Q: The target is a DUF1652 domain-containing protein from Pseudomonas caspiana, with the sequence MYSKPDIQRVLETAFLPSRCECAIGVSDNFSVKLINPESGDIELYVTGIAFSELSTSRSIARLVLSLKEQRDLMGKMELSMKRLG

The starting minibinder is MKLKFGEEYIATAKKVSEGEYEAYVAFKKMTEEEAIEYAKKNRKEIYEVLKDLIGGEPDLSFKIKRVFRAKNGYIVLMFDVSKKR

Predicted starting complex, target first:
């Protein structure tokens, strides 16, 4: 299992130019907050990530890819959310 | 992207492999706890939404895999959904 500083470093690099704030909670979960560096707005905030997703370099790479895809999807859904009222 | 509209949410799904989907249900005016409770209490409604989104019968084992907070504070529930047959 990778150390918290190592995991932070990988994630911070993987999401550039977005800022990545990550934290380990007291209940053995992990959170990732992606922040737009120009506006300071939250692009995506995910909580409850299982530590098992951080256990290998392969699982971390899959997490990064999935979070990037989910950020893009949330952006598309946001436009439709405006129409919902 | 195919969208399904409910009174309190919109939903979409993404095919990840043959018979396997990730479904996203985004709530505009609910907290995380409210959204999770809504999905649990309204499982039949969610089932019908998933069925429409994937074009076939979802396996009854679907459950919330991940929770996101998107820009503007919307709460999004992600489900792993297997299509029967």
């Amino acid at each position: 299992m990778y150390s918290k500083p190592d995991i932070q470093r990988v994630l911070e690099t993987a999401f550039l130019p977005s800022r990545c704030e990550c934290a380990i909670g007291v209940s053995d979960n992990f959170s990732v907050k992606l922040i737009n560096p120009e506006s300071g707005d939250i692009e995506l905030y995910v909580t409850g990530i299982a530590f098992s997703e951080l256990s290998t370099s392969r699982s971390i790479a899959r997490l990064v890819l999935s979070l990037k895809e989910q950020r893009d999807l949330m952006g598309k859904m946001e436009l439709s959310m405006k129409r919902l009222g | 992207m195919k969208l399904k509209f409910g009174e309190e949410y919109i939903a979409t799904a993404k095919k990840v492999s043959e018979g396997e989907y990730e479904a996203y249900v985004a709530f505009k005016k609910m907290t995380e706890e409210e959204a999770i409770e809504y999905a649990k209490k309204n499982r039949k409604e969610i089932y019908e939404v998933l069925k429409d989104l994937i074009g076939g019968e979802p396996d009854l084992s679907f459950k919330i895999k991940r929770v996101f907070r998107a820009k503007n504070g919307y709460i999004v529930l992600m489900f792993d959904v297997s299509k029967k047959r």

A: All structures and binding effects here are computed, not measured in a laboratory.

Q: The first trial changes the binder by E32I/R69A/Y74Q. Helical E32 grazes target T47, R69 pairs its backbone with target Y45 and packs against it, and strand residue Y74 rests on target E78 and M81. What happens?

A: The modelled interface deteriorates sharply, leaving no reliable pose. Shortening R69 and Y74 may remove useful packing, but the three effects cannot be separated.

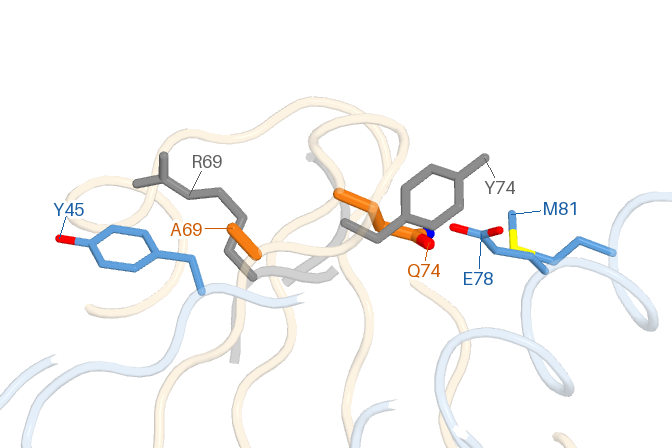
R69A/Y74Q near target Y45, E78 and M81, with old side chains gray, new ones orange and target residues blue. The close-ups each come from a single predicted structure, whose polar contacts are dashed; the text follows the consensus of the predictions, so the two can differ.

Q: What about E7Y/I10K? Loop residue E7 has no steady partner, while I10, on the first strand, packs against target S80, M81 and L84.

A: This is predicted to bind far worse, with no dependable placement. A charged lysine probably suits that largely nonpolar patch poorly, though E7Y could contribute.

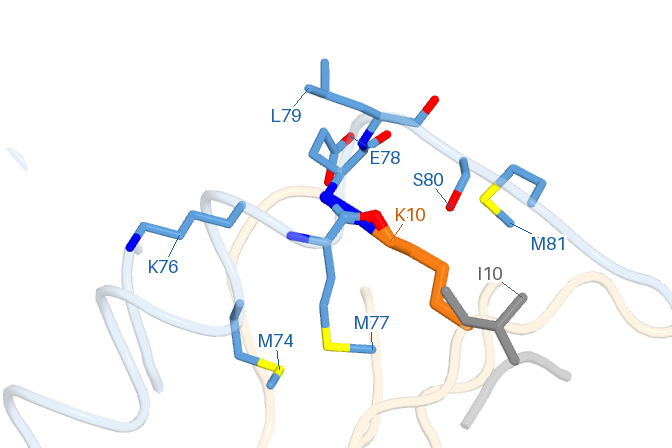
I10K beside the target stretch from M74 to M81.

Q: And I10R/F27V? I10 has those same partners, and F27, on the second strand, only brushes target M81.

A: It comes out far behind in the prediction, again without a trustworthy pose. A long, charged side chain at position 10 is the shared suspect.

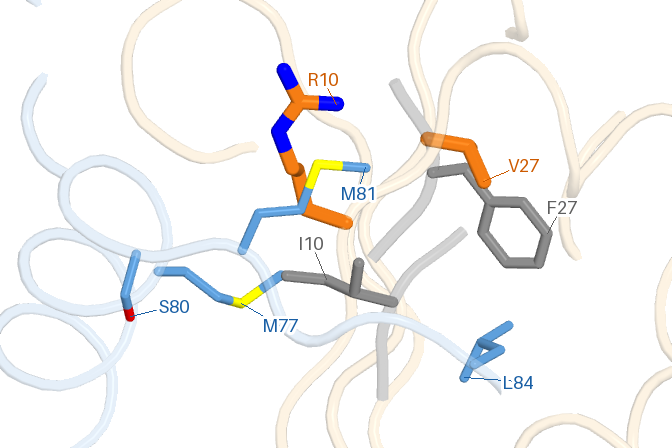
I10R/F27V with target M77, S80, M81 and L84.

Q: F68, on the third strand, packs against target L44, V46 and Q70. What does F68V do?

A: The modelled interface deteriorates. V68 keeps L44 and V46 and gains M74, but loses Q70. Elsewhere, binder V67 gains a backbone hydrogen bond to target T47, while binder Y24, K28 and K71 lose contacts. Valine may be too short to span the gap between the target's strand and helix.

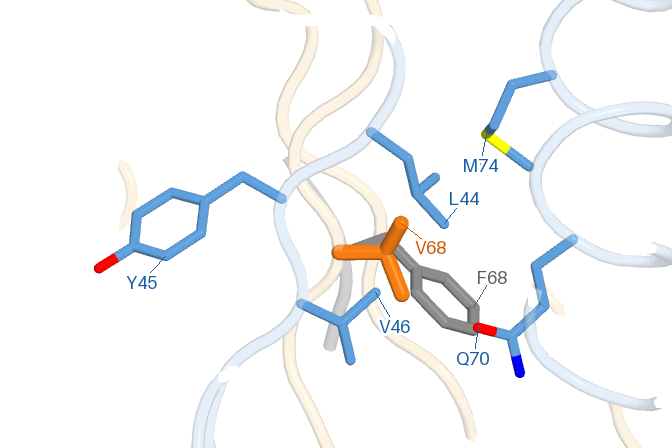
F68V among target L44, Y45, V46, Q70 and M74.

Q: Next is I10K/F27N/K28L. Besides the I10 and F27 contacts, loop residue K28 lies against target M81 and hydrogen-bonds to the backbone of target G85.

A: Predicted binding is much worse, and no credible pose emerges. Charge at position 10 is again a plausible cause, although leucine also cannot make lysine's side-chain hydrogen bond.

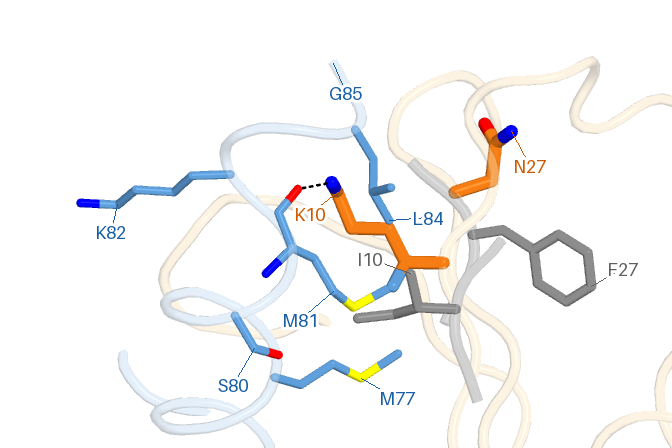
I10K/F27N near target M77, S80, M81 and L84.

Q: How does I10F fare on its own, at the contact with target S80, M81 and L84?

A: It comes out behind in the prediction. F10 retains only M81, and binder K28 loses its hold on target M81 and G85. Being hydrophobic is apparently not enough, and the ring may be too bulky here.

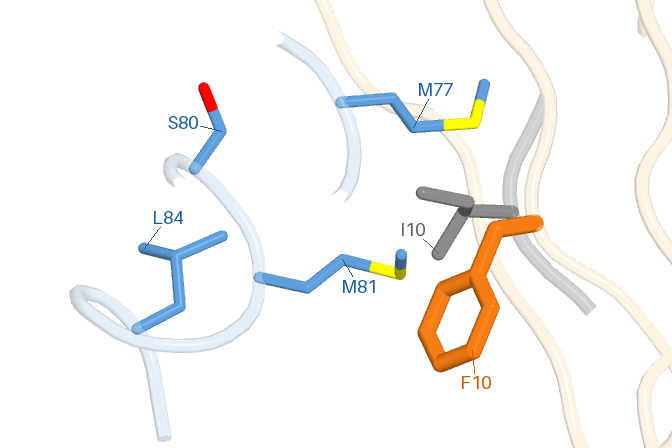
I10F facing target M77, S80, M81 and L84.

Q: What if K28Q alone alters the residue touching target M81 and G85?

A: The design is predicted to bind worse. Q28 scarcely reaches M81, and the G85 hydrogen bond disappears. Lysine's length and charge may suit the target's chain end better.

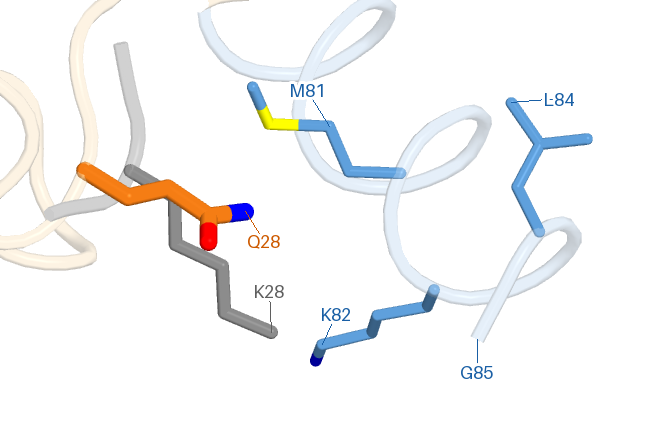
K28Q near target M81, K82, L84 and G85.

Q: And F68L, replacing the ring that rests on target L44, V46 and Q70?

A: The modelled interface improves, and this becomes the working design. L68 contacts target L44, Q70 and M74. Binder Y24 gains a hydrogen bond to target Q70, and binder V67 and K71 pair their backbones with target T47 and I42, although K28's bond to G85 goes. Leucine plausibly lets the strands settle together while keeping the reach that valine lacks.

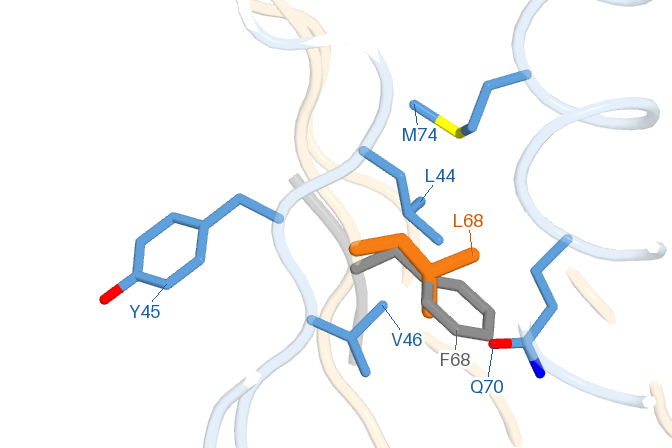
F68L among target L44, Y45, V46, Q70 and M74.

Q: On that background comes A26G/A39V/Y74H. Strand residue A26 packs against target M77 and M81, helical A39 has no steady partner, and Y74 now touches only target M81.

A: The combination comes out ahead in the prediction, and all three are carried forward. H74 packs against both E78 and M81, G26 barely meets the methionines, and V39 stays off the interface. Binder Y24 and V76 gain target M77. Smaller side chains may let the target helix nestle closer, but no single substitution can take the credit.

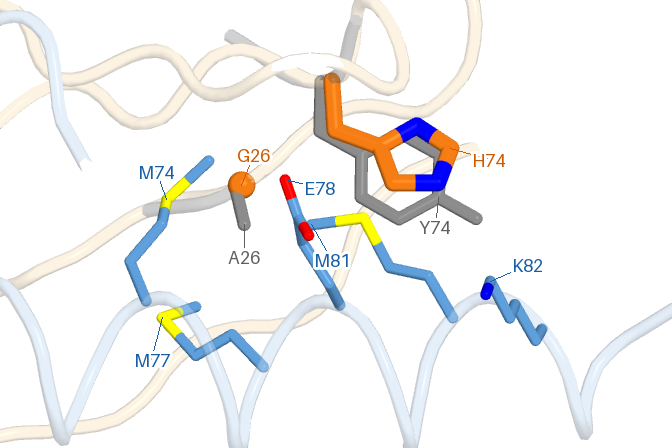
A26G/Y74H beside target M74, M77, E78, M81 and K82.

Q: What of I10V/R69Y? I10 currently contacts target M77, M81 and L84, and R69 still pairs with and packs against target Y45.

A: Predicted binding is essentially unchanged, so the working design stays. V10 touches target S80, and Y69 preserves both interactions with Y45. Binder H74 gains a hydrogen bond to target E78, while binder K71 loses its bond to target I42. Backbone pairing needs no particular side chain, which may explain the tolerance at position 69.

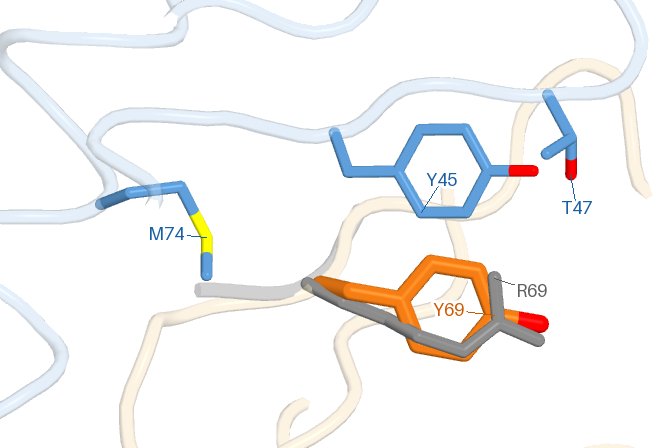
R69Y with target Y45, T47 and M74.

Q: Now consider F5Y/I10L. Loop residue F5 skims target L84, and I10 sits on target M77, M81 and L84.

A: The modelled interface deteriorates markedly. Y5 packs against L84, but L10 keeps only M81, and binder T12 and Y24 lose target M77. Leucine branches farther from the backbone than isoleucine and may fit poorly, though the added hydroxyl of Y5 could also matter.

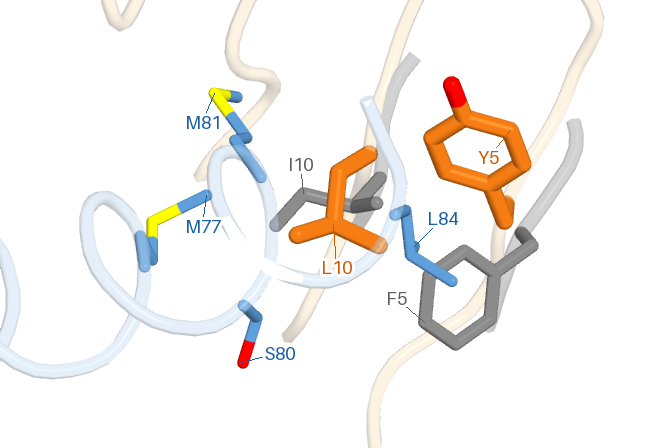
F5Y/I10L by target M77, S80, M81 and L84.

Q: H74 lies against target E78 and M81. What follows from H74N?

A: It is predicted to bind worse. N74 holds M81 but loses E78. A ring probably covers this part of the helix better than a small amide.

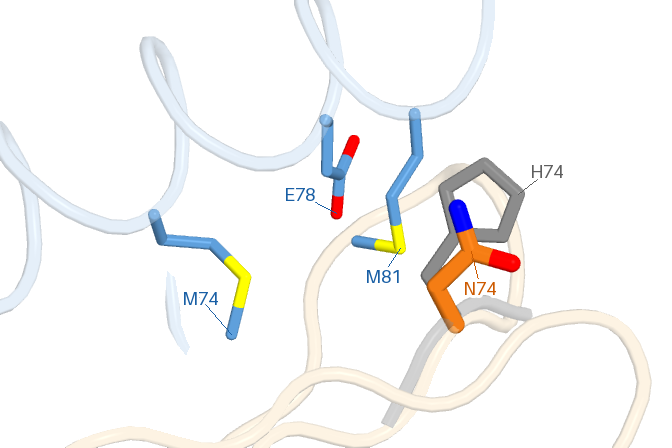
H74N near target M74, E78 and M81.

Q: How about K14R/K28Y/K65R? Strand residue K14 forms a salt bridge with target E69, K28 now just grazes target M81 and G85, and strand residue K65 brushes target T47 and G48.

A: This falls far behind in the prediction. R14 loses the salt bridge, although Y28 packs against M81 and R65 bridges to target E53. Losing the E69 pairing may matter, but with several contacts gained, the contacts do not fully explain the drop.

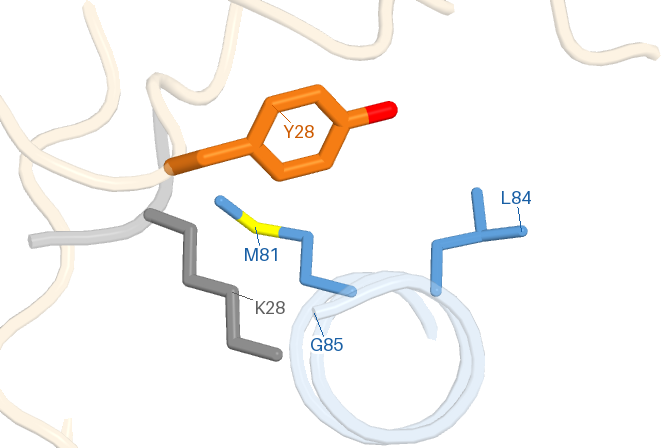
K28Y beside target M81, L84 and G85.

Q: And I10W/R66K? I10 touches target M77, M81 and L84. R66, on the third strand, packs against target V46, forms a salt bridge with E53 and hydrogen-bonds to S66 and Q70.

A: Predicted binding is far worse, with no convincing pose. Tryptophan may overcrowd position 10, and lysine keeps the charge but lacks arginine's branched array of hydrogen-bond donors. Either could be responsible.

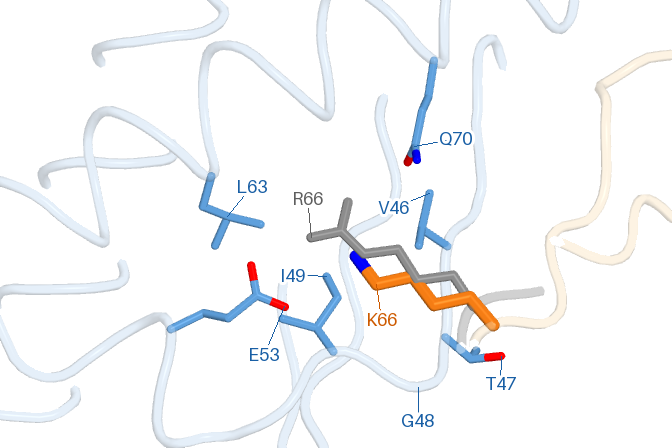
R66K, laid onto the earlier design's pose, near target V46, E53, L63 and Q70.

Q: What does I10V/A70G do? I10 has the same partners, and A70, on the third strand, packs against target M74.

A: The pair comes out ahead in the prediction and joins the working design. V10 contacts M81, while G70 only skims target I42, M74 and E78. Binder K71 and N72 gain hydrogen bonds to target E78 involving backbone atoms, though K71 loses its salt bridge with target D41. Removing the methyl group may let this loop approach the helix, but A70G is not tested alone.

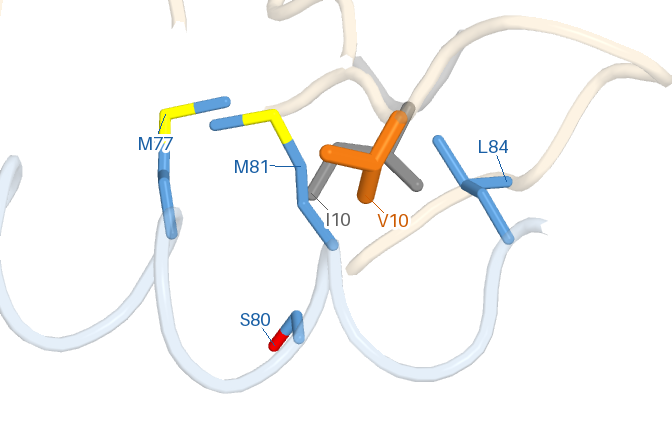
I10V facing target M77, S80, M81 and L84.

Q: What about K14A/V76I/M78T? K14 pairs with target E69. On the fourth strand, V76 packs against target M74 and M77, and binder M78 grazes target Q70.

A: The modelled interface deteriorates greatly, so none is kept. A14 has no steady contact, I76 adds target M81, and T78 still barely meets Q70. Binder Y24 loses both its packing and its hydrogen bond with Q70. That loss and the missing salt bridge are plausible causes.

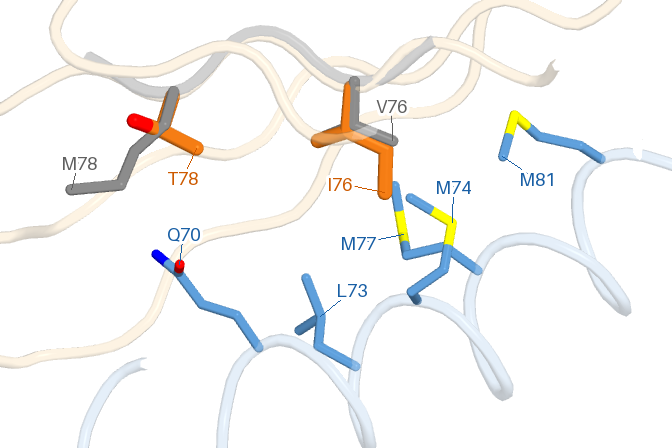
V76I/M78T near target Q70, L73, M74, M77 and M81.

Q: Which design is best overall?

A: The one carrying I10V/A26G/A39V/F68L/A70G/Y74H, which is predicted to bind far better than the start and has a confidently modelled interface. Its sequence is MKLKFGEEYVATAKKVSEGEYEAYVGFKKMTEEEAIEYVKKNRKEIYEVLKDLIGGEPDLSFKIKRVLRGKNGHIVLMFDVSKKR

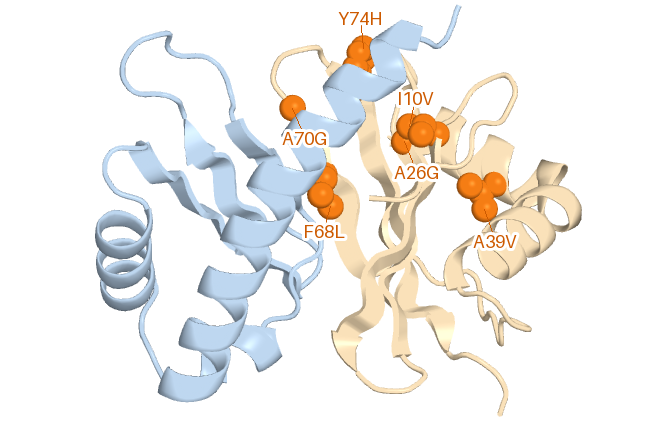
The final complex, with the target pale blue, the binder pale orange and side chains that differ from the start as orange spheres.

Q: What does this target want from a binder?

A: The predictions favor a sheet that pairs with the target's strand and lies against its methionine-rich helix. Binder V67, R69 and K71 make backbone bonds to target T47, Y45 and I42. Leucine suits binder position 68, between target L44 and Q70, better than phenylalanine or valine.

Along the helix, binder Y24 and V76 cover target L73, M74 and M77, with Y24 also hydrogen-bonding to Q70. Position 10 favors a compact, beta-branched valine or isoleucine near target M81, and position 74 favors histidine over asparagine against target E78 and M81. Glycines at 26 and 70 appear helpful, though only tested in combinations.

Around this core, the predictions favor keeping binder K14 opposite target E69, binder R66 opposite target E53, S66 and Q70, and binder K28 near the target's chain end. Avoid aromatic bulk at position 10, and probably charge or leucine there too. Treat even lysine and arginine swaps at 14 and 66 cautiously, since both occur in designs predicted to bind far worse.